# An antibody Fv on a DUF2087 domain: what each substitution did at the interface

The binder covers a patch made from the faces of several helices and the loops that join them. The patch is mixed: greasy side chains lie beside charged ones, both acidic and basic. It belongs to the DUF2087 domain-containing protein from Bacillota, and the sequence modelled here may be one domain of that protein. The binder is an antibody Fv, with heavy-chain residues marked H: and light-chain residues marked L:. Everything said here about structure or binding was computed, not measured.

Target sequence: MDKRYVATMEEQEKVLRTFFKKGADGPIETFPSKEKRKLIILQHIITRFDQTKNYTEKEVNDVLKRIYRDFAIIRRYLIDYGFMKRNKDGSKYWVNV

Starting binder, heavy then light variable domain: VH: QVQLQESGPGLVAPSQSLSITCTVSGFSLTINIINWVRQPPGKGLEWLGMIINGIFESYNSALKSRLSISKDNSKSQVFLKMNSLHTDDTARYYCARTQQGGMKYWGQGTTVTVSS VL: DIVLTQSPASLSASVGETVTITCRASGNLEDRLAWYQQKQGKSPQLLVYYAYELEDGVPSRFSGSGSGTQYSLKINSLQPDDFGSYYCQHSWGFKVTFGGGTKLEIK

Predicted structure:
């Protein structure tokens, strides 16, 4: 079972509207500290990526910099929470389907 | 590899309901945004609604009362239902996947004619 | 809701000319604007996202510009394949809106 779906639809909608104030394709100004909120935000952020593409780290950063100033922490979270994978030397990233 | 394909009824009578299926492949419905867009003959594009992560839906405000979007993850399908059809609902209907601020992947569309 | 107004609604031009299509918004888009090309009988194709970024495979003669409430798509040295309809698109508040379109016809 994918842990990424533990929140209710109402909870997800509330969190997304709270953090993506300018809409689903817009940026966030803050990143939440609470674990459930992090997961909801990261699950939405991963929709910005092509599930069939291998990315360089620069290409990942280019996507994420439009979302949050500290895009490196988001990249780290995407890996740590299992939304993305990377190879050992970090030369290739891909969406964890 | 990413593919979307619409299928619908072709011809539907006024006052009836429209159901269109978007069959997707090459990606998971649980981590993407799927849009429905229509285009009446000779006219522009009109966004109808979207489903985010297969769970949360948003709709065109003018059409909200007549629309619903749903999904079946096991079949990799997204559904559009529109009630109380009028001849002005005659259009080509598309599903499209949003990526990075734009709809990168589109189906070929399916034409629906609302006529007696 | 944000309203997008495209101009001109239609435009005739010759191969080799440069044209500019404009999209004006009722509010600040903060560069979250996409441009699409639709050739007759085909699905729309993404050309530009985030106002300035060319989608992979799009010729460099296409470029996006603008800021705030006014954005433009410029097509340098028009080719026969460039004739068709063009749409701008923005999303706001979990809603999506398209401009009314610009039809680019051969002169």
């Amino acid at each position: 079972m994918d842990k990424r779906y533990v929140a209710t639809m109402e909870e997800q909608e509330k969190v997304l509207r709270t953090f993506f104030k300018k809409g689903a394709d817009g940026p966030i100004e803050t990143f939440p500290s609470k674990e459930k909120r992090k997961l909801i935000i990261l699950q939405h952020i991963i929709t910005r990526f092509d599930q069939t593409k291998n990315y360089t780290e620069k290409e990942v950063n280019d996507v994420l910099k439009r979302i949050y100033r500290d895009f490196a922490i988001i990249r780290r979270y995407l890996i740590d929470y299992g939304f993305m994978k990377r190879n050992k030397d970090g030369s290739k990233y891909w969406v964890n389907v | 590899q990413v593919q979307l394909q619409e299928s619908g009824p072709g011809l539907v009578a006024p006052s009836q309901s429209l159901s269109i299926t978007c069959t997707v492949s090459g990606f998971s419905l649980t981590i993407n945004i799927i849009n429905w867009v229509r285009q009446p003959p000779g006219k522009g594009l009109e966004w109808l609604g979207m489903i985010i992560n297969g769970i949360f839906e948003s709709y065109n405000s003018a059409l909200k009362s007549r629309l619903s979007i749903s999904k079946d993850n096991s079949k990799s399908q997204v559904f559009l239902k529109m009630n109380s059809l009028h001849t002005d609902d005659t259009a080509r209907y598309y599903c499209a996947r949003t990526q990075q601020g734009g709809m990168k992947y589109w189906g070929q569309g399916t034409t629906v004619t609302v006529s007696s | 809701d944000i309203v997008l107004t495209q101009s001109p609604a239609s435009l005739s031009a010759s191969v080799g000319e440069t044209v500019t299509i404009t999209c004006r918004a009722s509010g600040n888009l903060e560069d979250r604007l996409a441009w699409y090309q639709q050739k007759q009988g085909k699905s729309p194709q993404l050309l530009v996202y985030y106002a300035y970024e060319l989608e992979d495979g799009v010729p460099s003669r296409f470029s996006g510009s603008g800021s705030g409430t006014q954005y433009s798509l410029k097509i340098n040295s028009l080719q026969p394949d460039d004739f068709g309809s063009y749409y701008c698109q923005h999303s706001w508040g979990f809603k999506v809106t398209f401009g009314g379109g610009t039809k680019l016809e051969i002169k």

Residues are numbered sequentially along each chain shown, not by an antibody scheme.

In the starting model, the light chain sat over the target's L16, R17, K22 and A24, with L:F94 on the greasy part and L:E30 paired with K22. L:E53 formed a salt bridge with R66. The heavy chain reached I46, T47 and Q51 through its first loop, Q12 and E13 through its second, and F49, D50 and V63 through its third.

## L:R32K

L:R32 sits in CDR-L1. Its side chain hydrogen-bonded to the backbone of the target's K22 and lay against K22 and G26. The substitution kept the positive charge but changed the group carrying it. The predicted verdict on this mutant was destabilizing for binding, and the parent was kept. The model did not settle on a trustworthy arrangement, so no new contacts can be read. Positive charge alone was apparently not enough at this position.

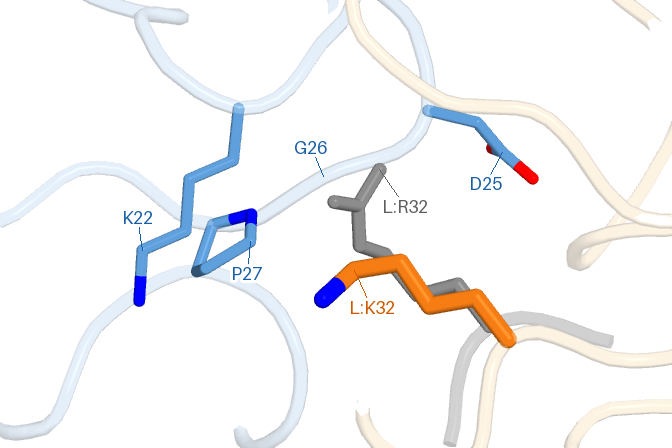
L:R32K in close-up, with the old side chain gray, the new one orange and the target's K22, D25, G26 and P27 blue. Only one of the repeated predictions is pictured each time, with dashes for its possible hydrogen bonds; the text goes by what most predictions agree on, which may be fewer bonds.

## L:F94W

L:F94, in CDR-L3, packed on the target's L16, R17 and A24. The substitution exchanged one aromatic side chain for a larger one that can also hydrogen-bond. With L:F94W applied, binding to the target was presumably enhanced, and this mutant became the parent. L:W94 packed on L16, F20, G23 and A24, and its side chain hydrogen-bonded to the backbone of F20. The likely reason is the wider aromatic surface, together with that added polar contact.

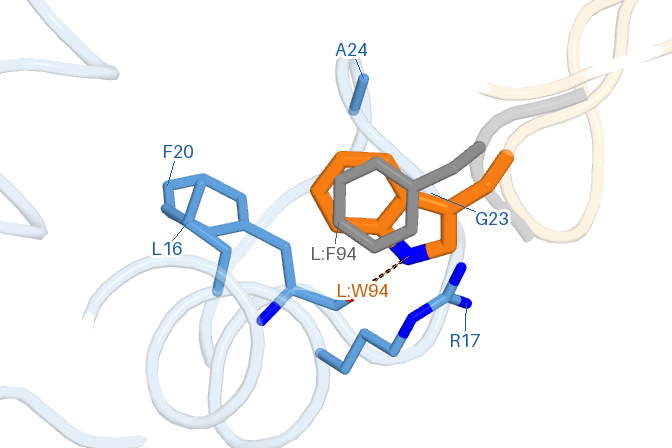
L:F94W in close-up, with the target's L16, R17, F20, G23 and A24.

## L:G93L

L:G93 is the neighbor of L:W94 in CDR-L3. It made only slight contact with the target's K22 and G23. The substitution put a bulky apolar side chain where there had been none. Introduced into the binder, L:G93L gave a predicted affinity that was severely compromised, so the parent stayed in place. No reliable bound pose emerged to show where the leucine would go. Its bulk, so close to the target, is the probable problem.

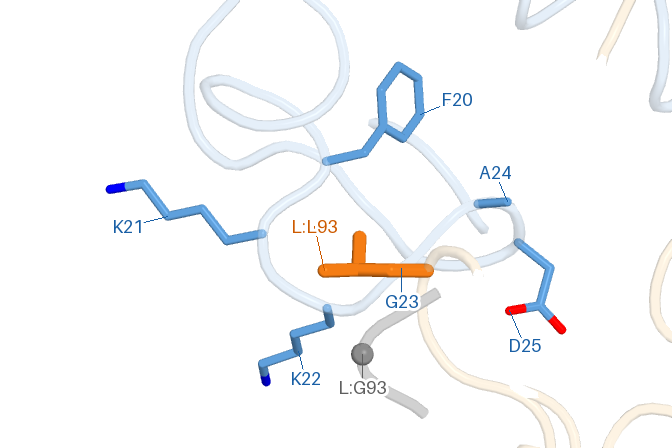
L:G93L laid onto the earlier design's pose, with the target's F20, K21, K22, G23, A24 and D25.

## L:W94M

This substitution returned to L:W94, which was packing on the target's L16, F20, G23 and A24 and bonding to the backbone of F20. Methionine is also apolar, but it is slimmer, flexible and not aromatic. The predicted verdict was strongly destabilizing for binding, and L:W94 was retained. The mutant's placement was too uncertain to give contacts. Since phenylalanine had served here and tryptophan had served better, the loss of a broad aromatic ring is a reasonable explanation.

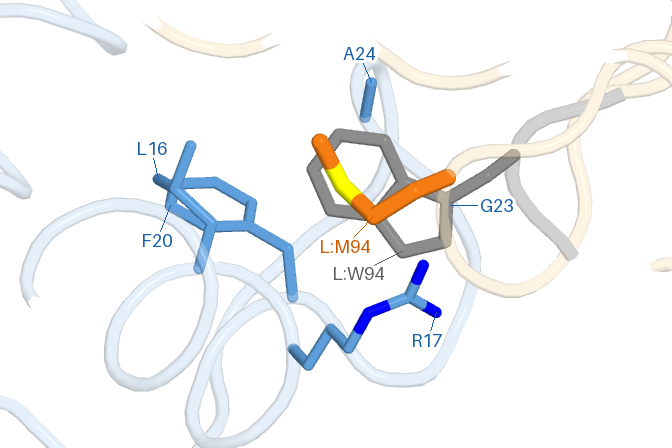
L:W94M in close-up, with the target's L16, R17, F20, G23 and A24.

## H:Y105H

H:Y105, near the end of CDR-H3, hydrogen-bonded to the target's D50. Histidine is smaller but still polar. With H:Y105H applied, binding was presumably maintained, and the parent did not change. H:H105 held no steady contact. Elsewhere, H:R97 lost its bond to the F49 backbone while H:Q99 gained one, and L:R32 lost a salt bridge with D25 as L:W94 came to rest on R17. These exchanges may have offset one another.

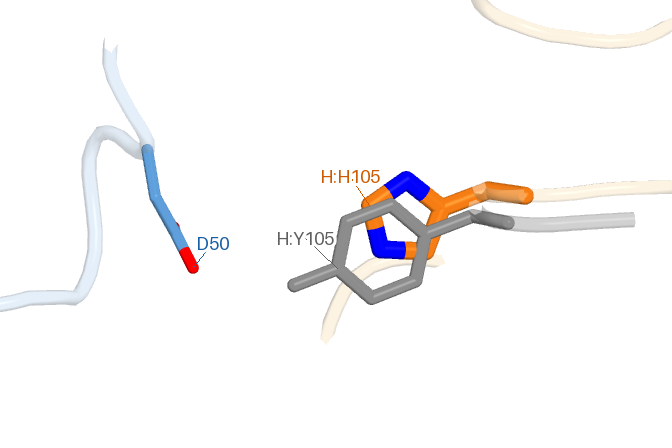
H:Y105H in close-up, with the target's D50.

## H:Q99R

H:Q99, in the middle of CDR-H3, packed on the target's D50. The substitution brought a longer, positively charged side chain to an acidic residue. Introduced into the binder, H:Q99R gave a predicted affinity that was conserved, and the parent carried on. H:R99 still packed on D50, but no salt bridge appeared. H:Q100 gained contacts with R48, while L:R32 lost its salt bridge with D25. Opposite charge alone seems to have added little here.

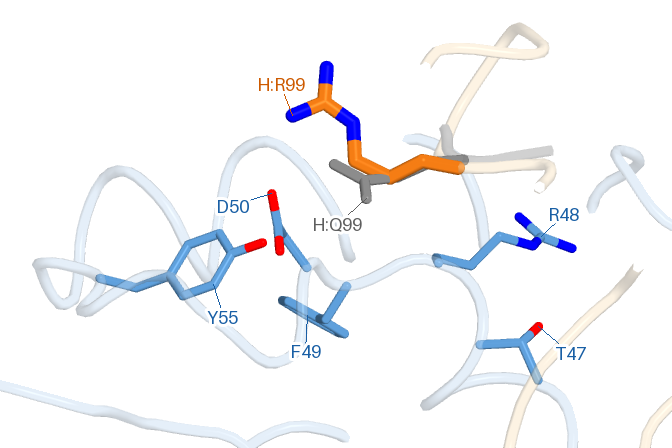
H:Q99R in close-up, with the target's T47, R48, F49, D50 and Y55.

## H:F56I

H:F56, in CDR-H2, packed on the target's E13 and R17. Isoleucine is apolar too, but smaller and branched. The predicted verdict was stabilizing for binding, and this mutant became the new parent. H:I56 packed on Q12, E13 and L16, and L:W94 gained contact with R17. The gain came even though H:K104 lost its salt bridge with D50. A compact apolar side chain probably suits the ground beside L16 better than a flat ring does.

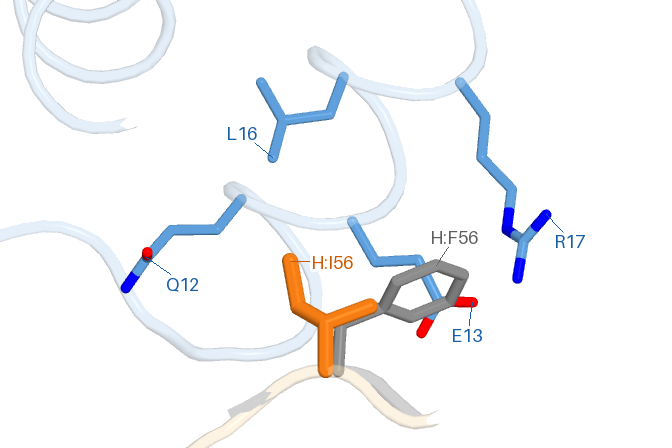
H:F56I in close-up, with the target's Q12, E13, L16 and R17.

## L:R32L

L:R32 was now hydrogen-bonded to the backbone of K22 and salt-bridged to D25. The substitution removed both the charge and the hydrogen-bonding group. With L:R32L applied, binding was presumably much enhanced, and the mutant was carried forward. L:L32 packed on D25 and G26. In the heavy chain, H:I55 gained contact with E13, and H:Q99 and H:Q100 with R48, while H:I31 lost Q51. An apolar side chain that needs no charged partner may simply cost less here, which also fits the poor showing of lysine.

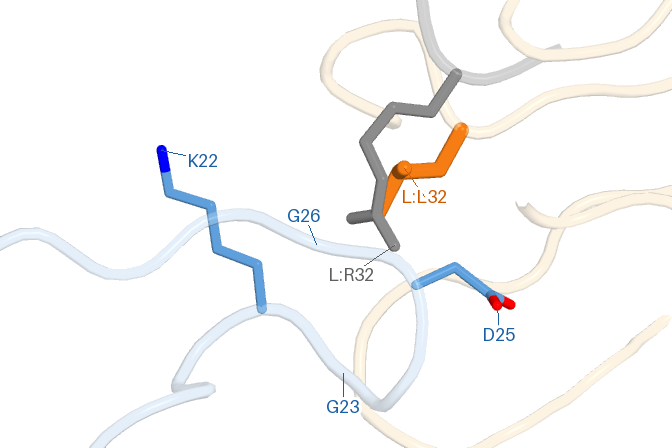
L:R32L in close-up, with the target's K22, G23, D25 and G26.

## H:N32A with H:Q99I

Two substitutions were made together. H:N32, in CDR-H1, lay at the margin of T47 and Q51. H:Q99 packed on R48, F49 and D50. Introduced as a pair, they gave a predicted affinity that was improved, and the double mutant became the parent. H:A32 still only grazed T47, and H:I99 kept D50 alone. H:F27 and H:I31 gained contact with Q51, and the side chain of H:N53 bonded to the backbone of Q43. Both changes replaced a polar side chain with an apolar one, but the benefit cannot be assigned to either.

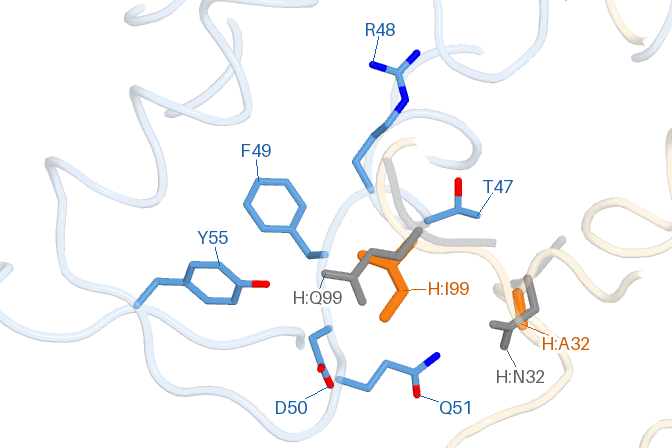
H:N32A and H:Q99I in close-up, with the target's T47, R48, F49, D50, Q51 and Y55.

## L:G93T

L:G93 now formed a backbone-to-backbone hydrogen bond with the target's K22. Threonine adds a modest side chain, smaller than leucine. The predicted verdict was neutral for binding, so glycine stayed. L:T93 kept the backbone bond and also packed on K22. The position appears to accept a little bulk, though it gained nothing clear from it.

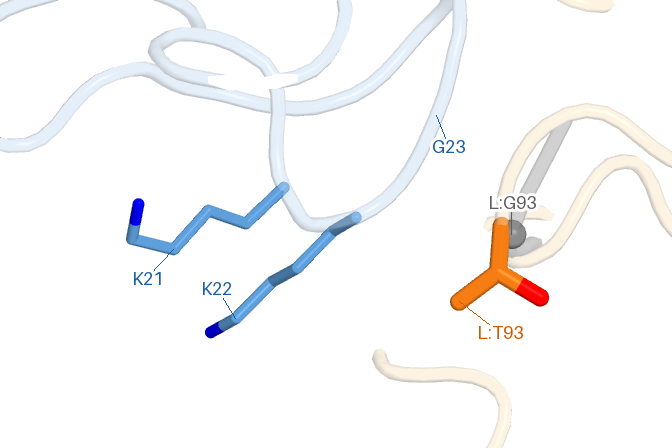
L:G93T in close-up, with the target's K21, K22 and G23.

## H:G26D

H:G26 lies at the start of CDR-H1, at the fringe of the interface near T52. The substitution added a negative charge. With H:G26D applied, binding was presumably maintained, and the parent was unchanged. H:D26 came no closer to T52, although H:V2 now packed on that residue. The new charge probably sat too far out to matter.

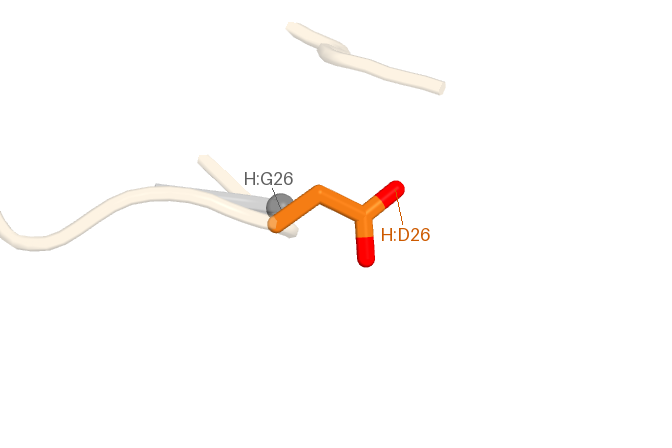
H:G26D in close-up, where no target residue is close enough to be drawn.

## H:R97H

H:R97, in CDR-H3, used its side chain to hydrogen-bond to the backbone of F49 and also packed on Q51. Histidine is shorter. Introduced into the binder, H:R97H gave a predicted affinity that was conserved, and the arginine was kept. H:H97 had no lasting contact with the target. The lost contacts do not explain why binding held; the arginine may have contributed little overall.

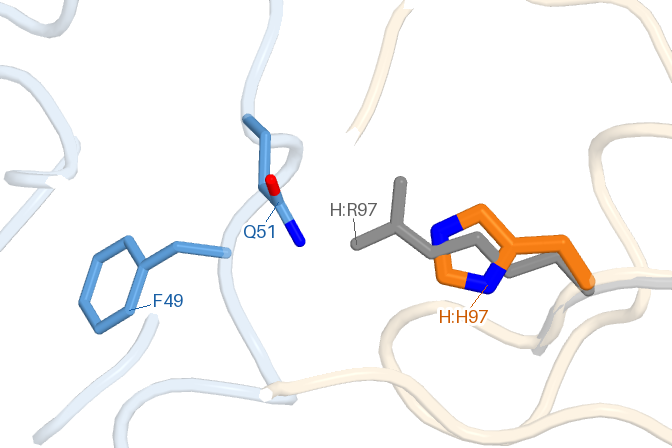
H:R97H in close-up, with the target's F49 and Q51.

## H:I31M

H:I31, in CDR-H1, packed on I46 and Q51, and its backbone hydrogen-bonded to Q51. Methionine is a longer, more flexible apolar side chain. The predicted verdict was neutral for binding, leaving the parent as it was. H:M31 kept I46 and the backbone bond, and exchanged its packing on Q51 for V95 and V97. One set of apolar contacts seems to have stood in for another.

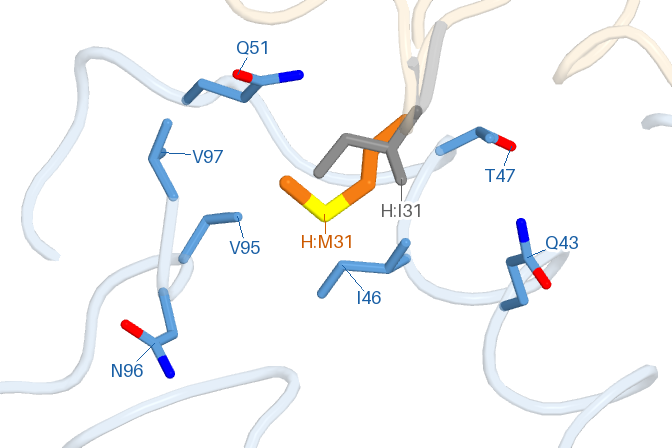
H:I31M in close-up, with the target's Q43, I46, T47, Q51, V95, N96 and V97.

## H:R97N with L:Y50W

This mutant again replaced H:R97, with its contacts to F49 and Q51, and also changed L:Y50 in CDR-L2. L:Y50 hydrogen-bonded to R48 and to the backbone of D25, and packed on R66. With both substitutions applied, binding was presumably maintained, and neither was adopted. H:N97 lost its contacts; L:W50 kept only R66. H:I99 gained F49, while L:W94 lost H44. The pair cannot show whether one change masked the other.

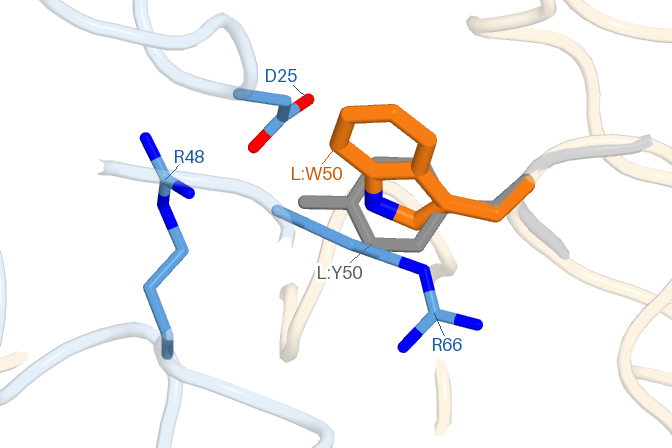
L:Y50W from the double mutant in close-up, with the target's D25, R48 and R66.

## L:Y50F

Here L:Y50 was changed alone, from the same starting contacts with D25, R48 and R66. Phenylalanine keeps the ring and drops the hydroxyl. Introduced into the binder, L:Y50F gave a predicted affinity that was conserved, and the tyrosine stayed. L:F50 packed on R66 without either hydrogen bond. The ring's contact with R66 may matter more than the polar ones.

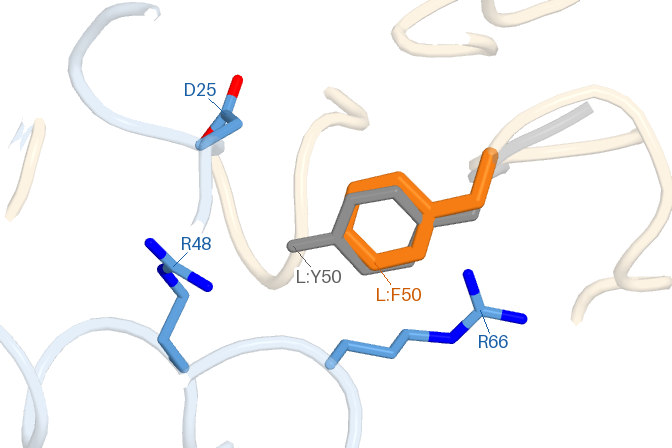
L:Y50F in close-up, with the target's D25, R48 and R66.

## H:I31L

H:I31 was again packing on I46 and Q51, with its backbone bonded to Q51. Leucine is the same size but branches differently. The predicted verdict was neutral for binding, and isoleucine was retained. H:L31 packed on Q43, I46 and F83, without the backbone bond. Contact with I46 survived in every version tried, which may be why binding held.

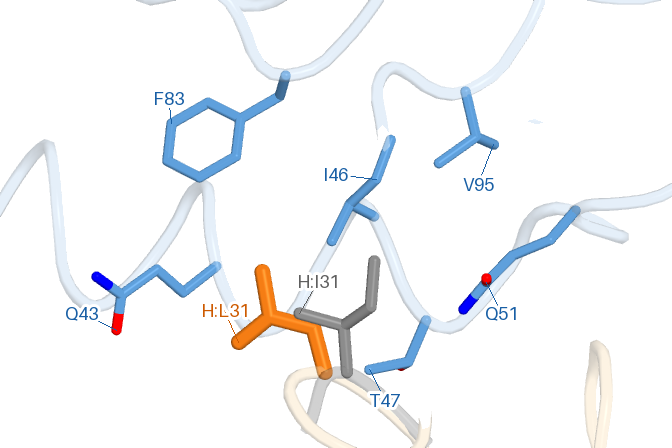
H:I31L in close-up, with the target's Q43, I46, T47, Q51, F83 and V95.

## H:K104S

H:K104, late in CDR-H3, formed a salt bridge with D50. Serine is short and uncharged. With H:K104S applied, binding was presumably maintained, and the parent again stood. H:S104 had no steady contact, while H:I99 gained R48 and F49. That extra packing may have compensated for the lost charge pair.

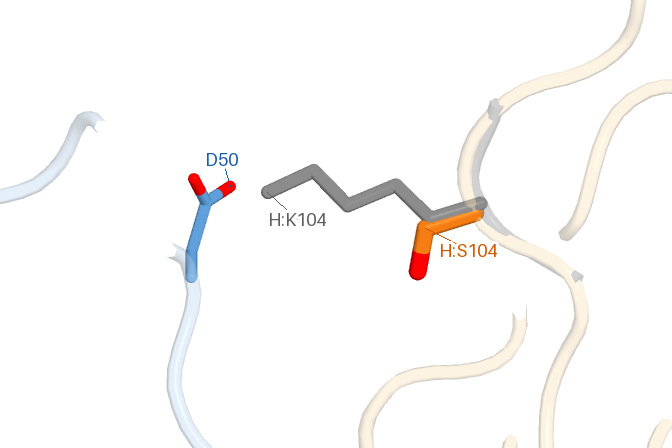
H:K104S in close-up, with the target's D50.

## The best design

The overall best was the double mutant H:N32A with H:Q99I, which also carried L:F94W, H:F56I and L:R32L. It was predicted to bind far better than the starting design, with a confidently modelled interface.

Final binder, heavy then light variable domain: VH: QVQLQESGPGLVAPSQSLSITCTVSGFSLTIAIINWVRQPPGKGLEWLGMIINGIIESYNSALKSRLSISKDNSKSQVFLKMNSLHTDDTARYYCARTIQGGMKYWGQGTTVTVSS VL: DIVLTQSPASLSASVGETVTITCRASGNLEDLLAWYQQKQGKSPQLLVYYAYELEDGVPSRFSGSGSGTQYSLKINSLQPDDFGSYYCQHSWGWKVTFGGGTKLEIK

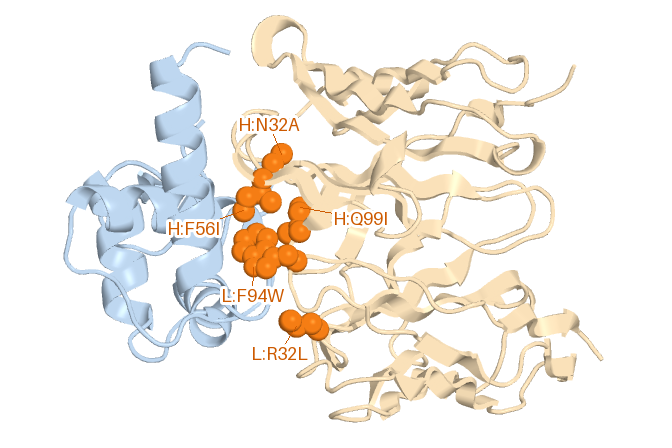
The whole final complex, with the target pale blue, the binder pale orange and the side chains that differ from the start shown as orange spheres.

## What this target wants from a binder

The predictions favored a large aromatic side chain at L:94, over L16, F20 and A24. Tryptophan did better than phenylalanine, and methionine failed badly. Beside it, L:93 should stay small: glycine and threonine were comparable, whereas leucine was strongly disfavored in an earlier parent.

At L:32, near D25 and G26, leucine was favored over arginine, and lysine was the poorest. At H:56, beside E13 and L16, compact isoleucine was preferred to phenylalanine. H:31 needs an apolar side chain against I46, but isoleucine, leucine and methionine all served. Isoleucine at H:99 and alanine at H:32 were favored only as a pair, so their separate value remains open.

The contacts made by H:R97, H:K104 and H:Y105 with F49 and D50 looked individually dispensable, though losing several at once was not tested. L:50 tolerated the loss of its hydrogen bonds while an aromatic ring remained on R66. The acidic residues L:E30 and L:E53, paired with K22 and R66, were never varied; keeping them is sensible on charge grounds, but unproven. The main things to avoid are bulk at L:93, a slim flexible side chain at L:94 and lysine at L:32.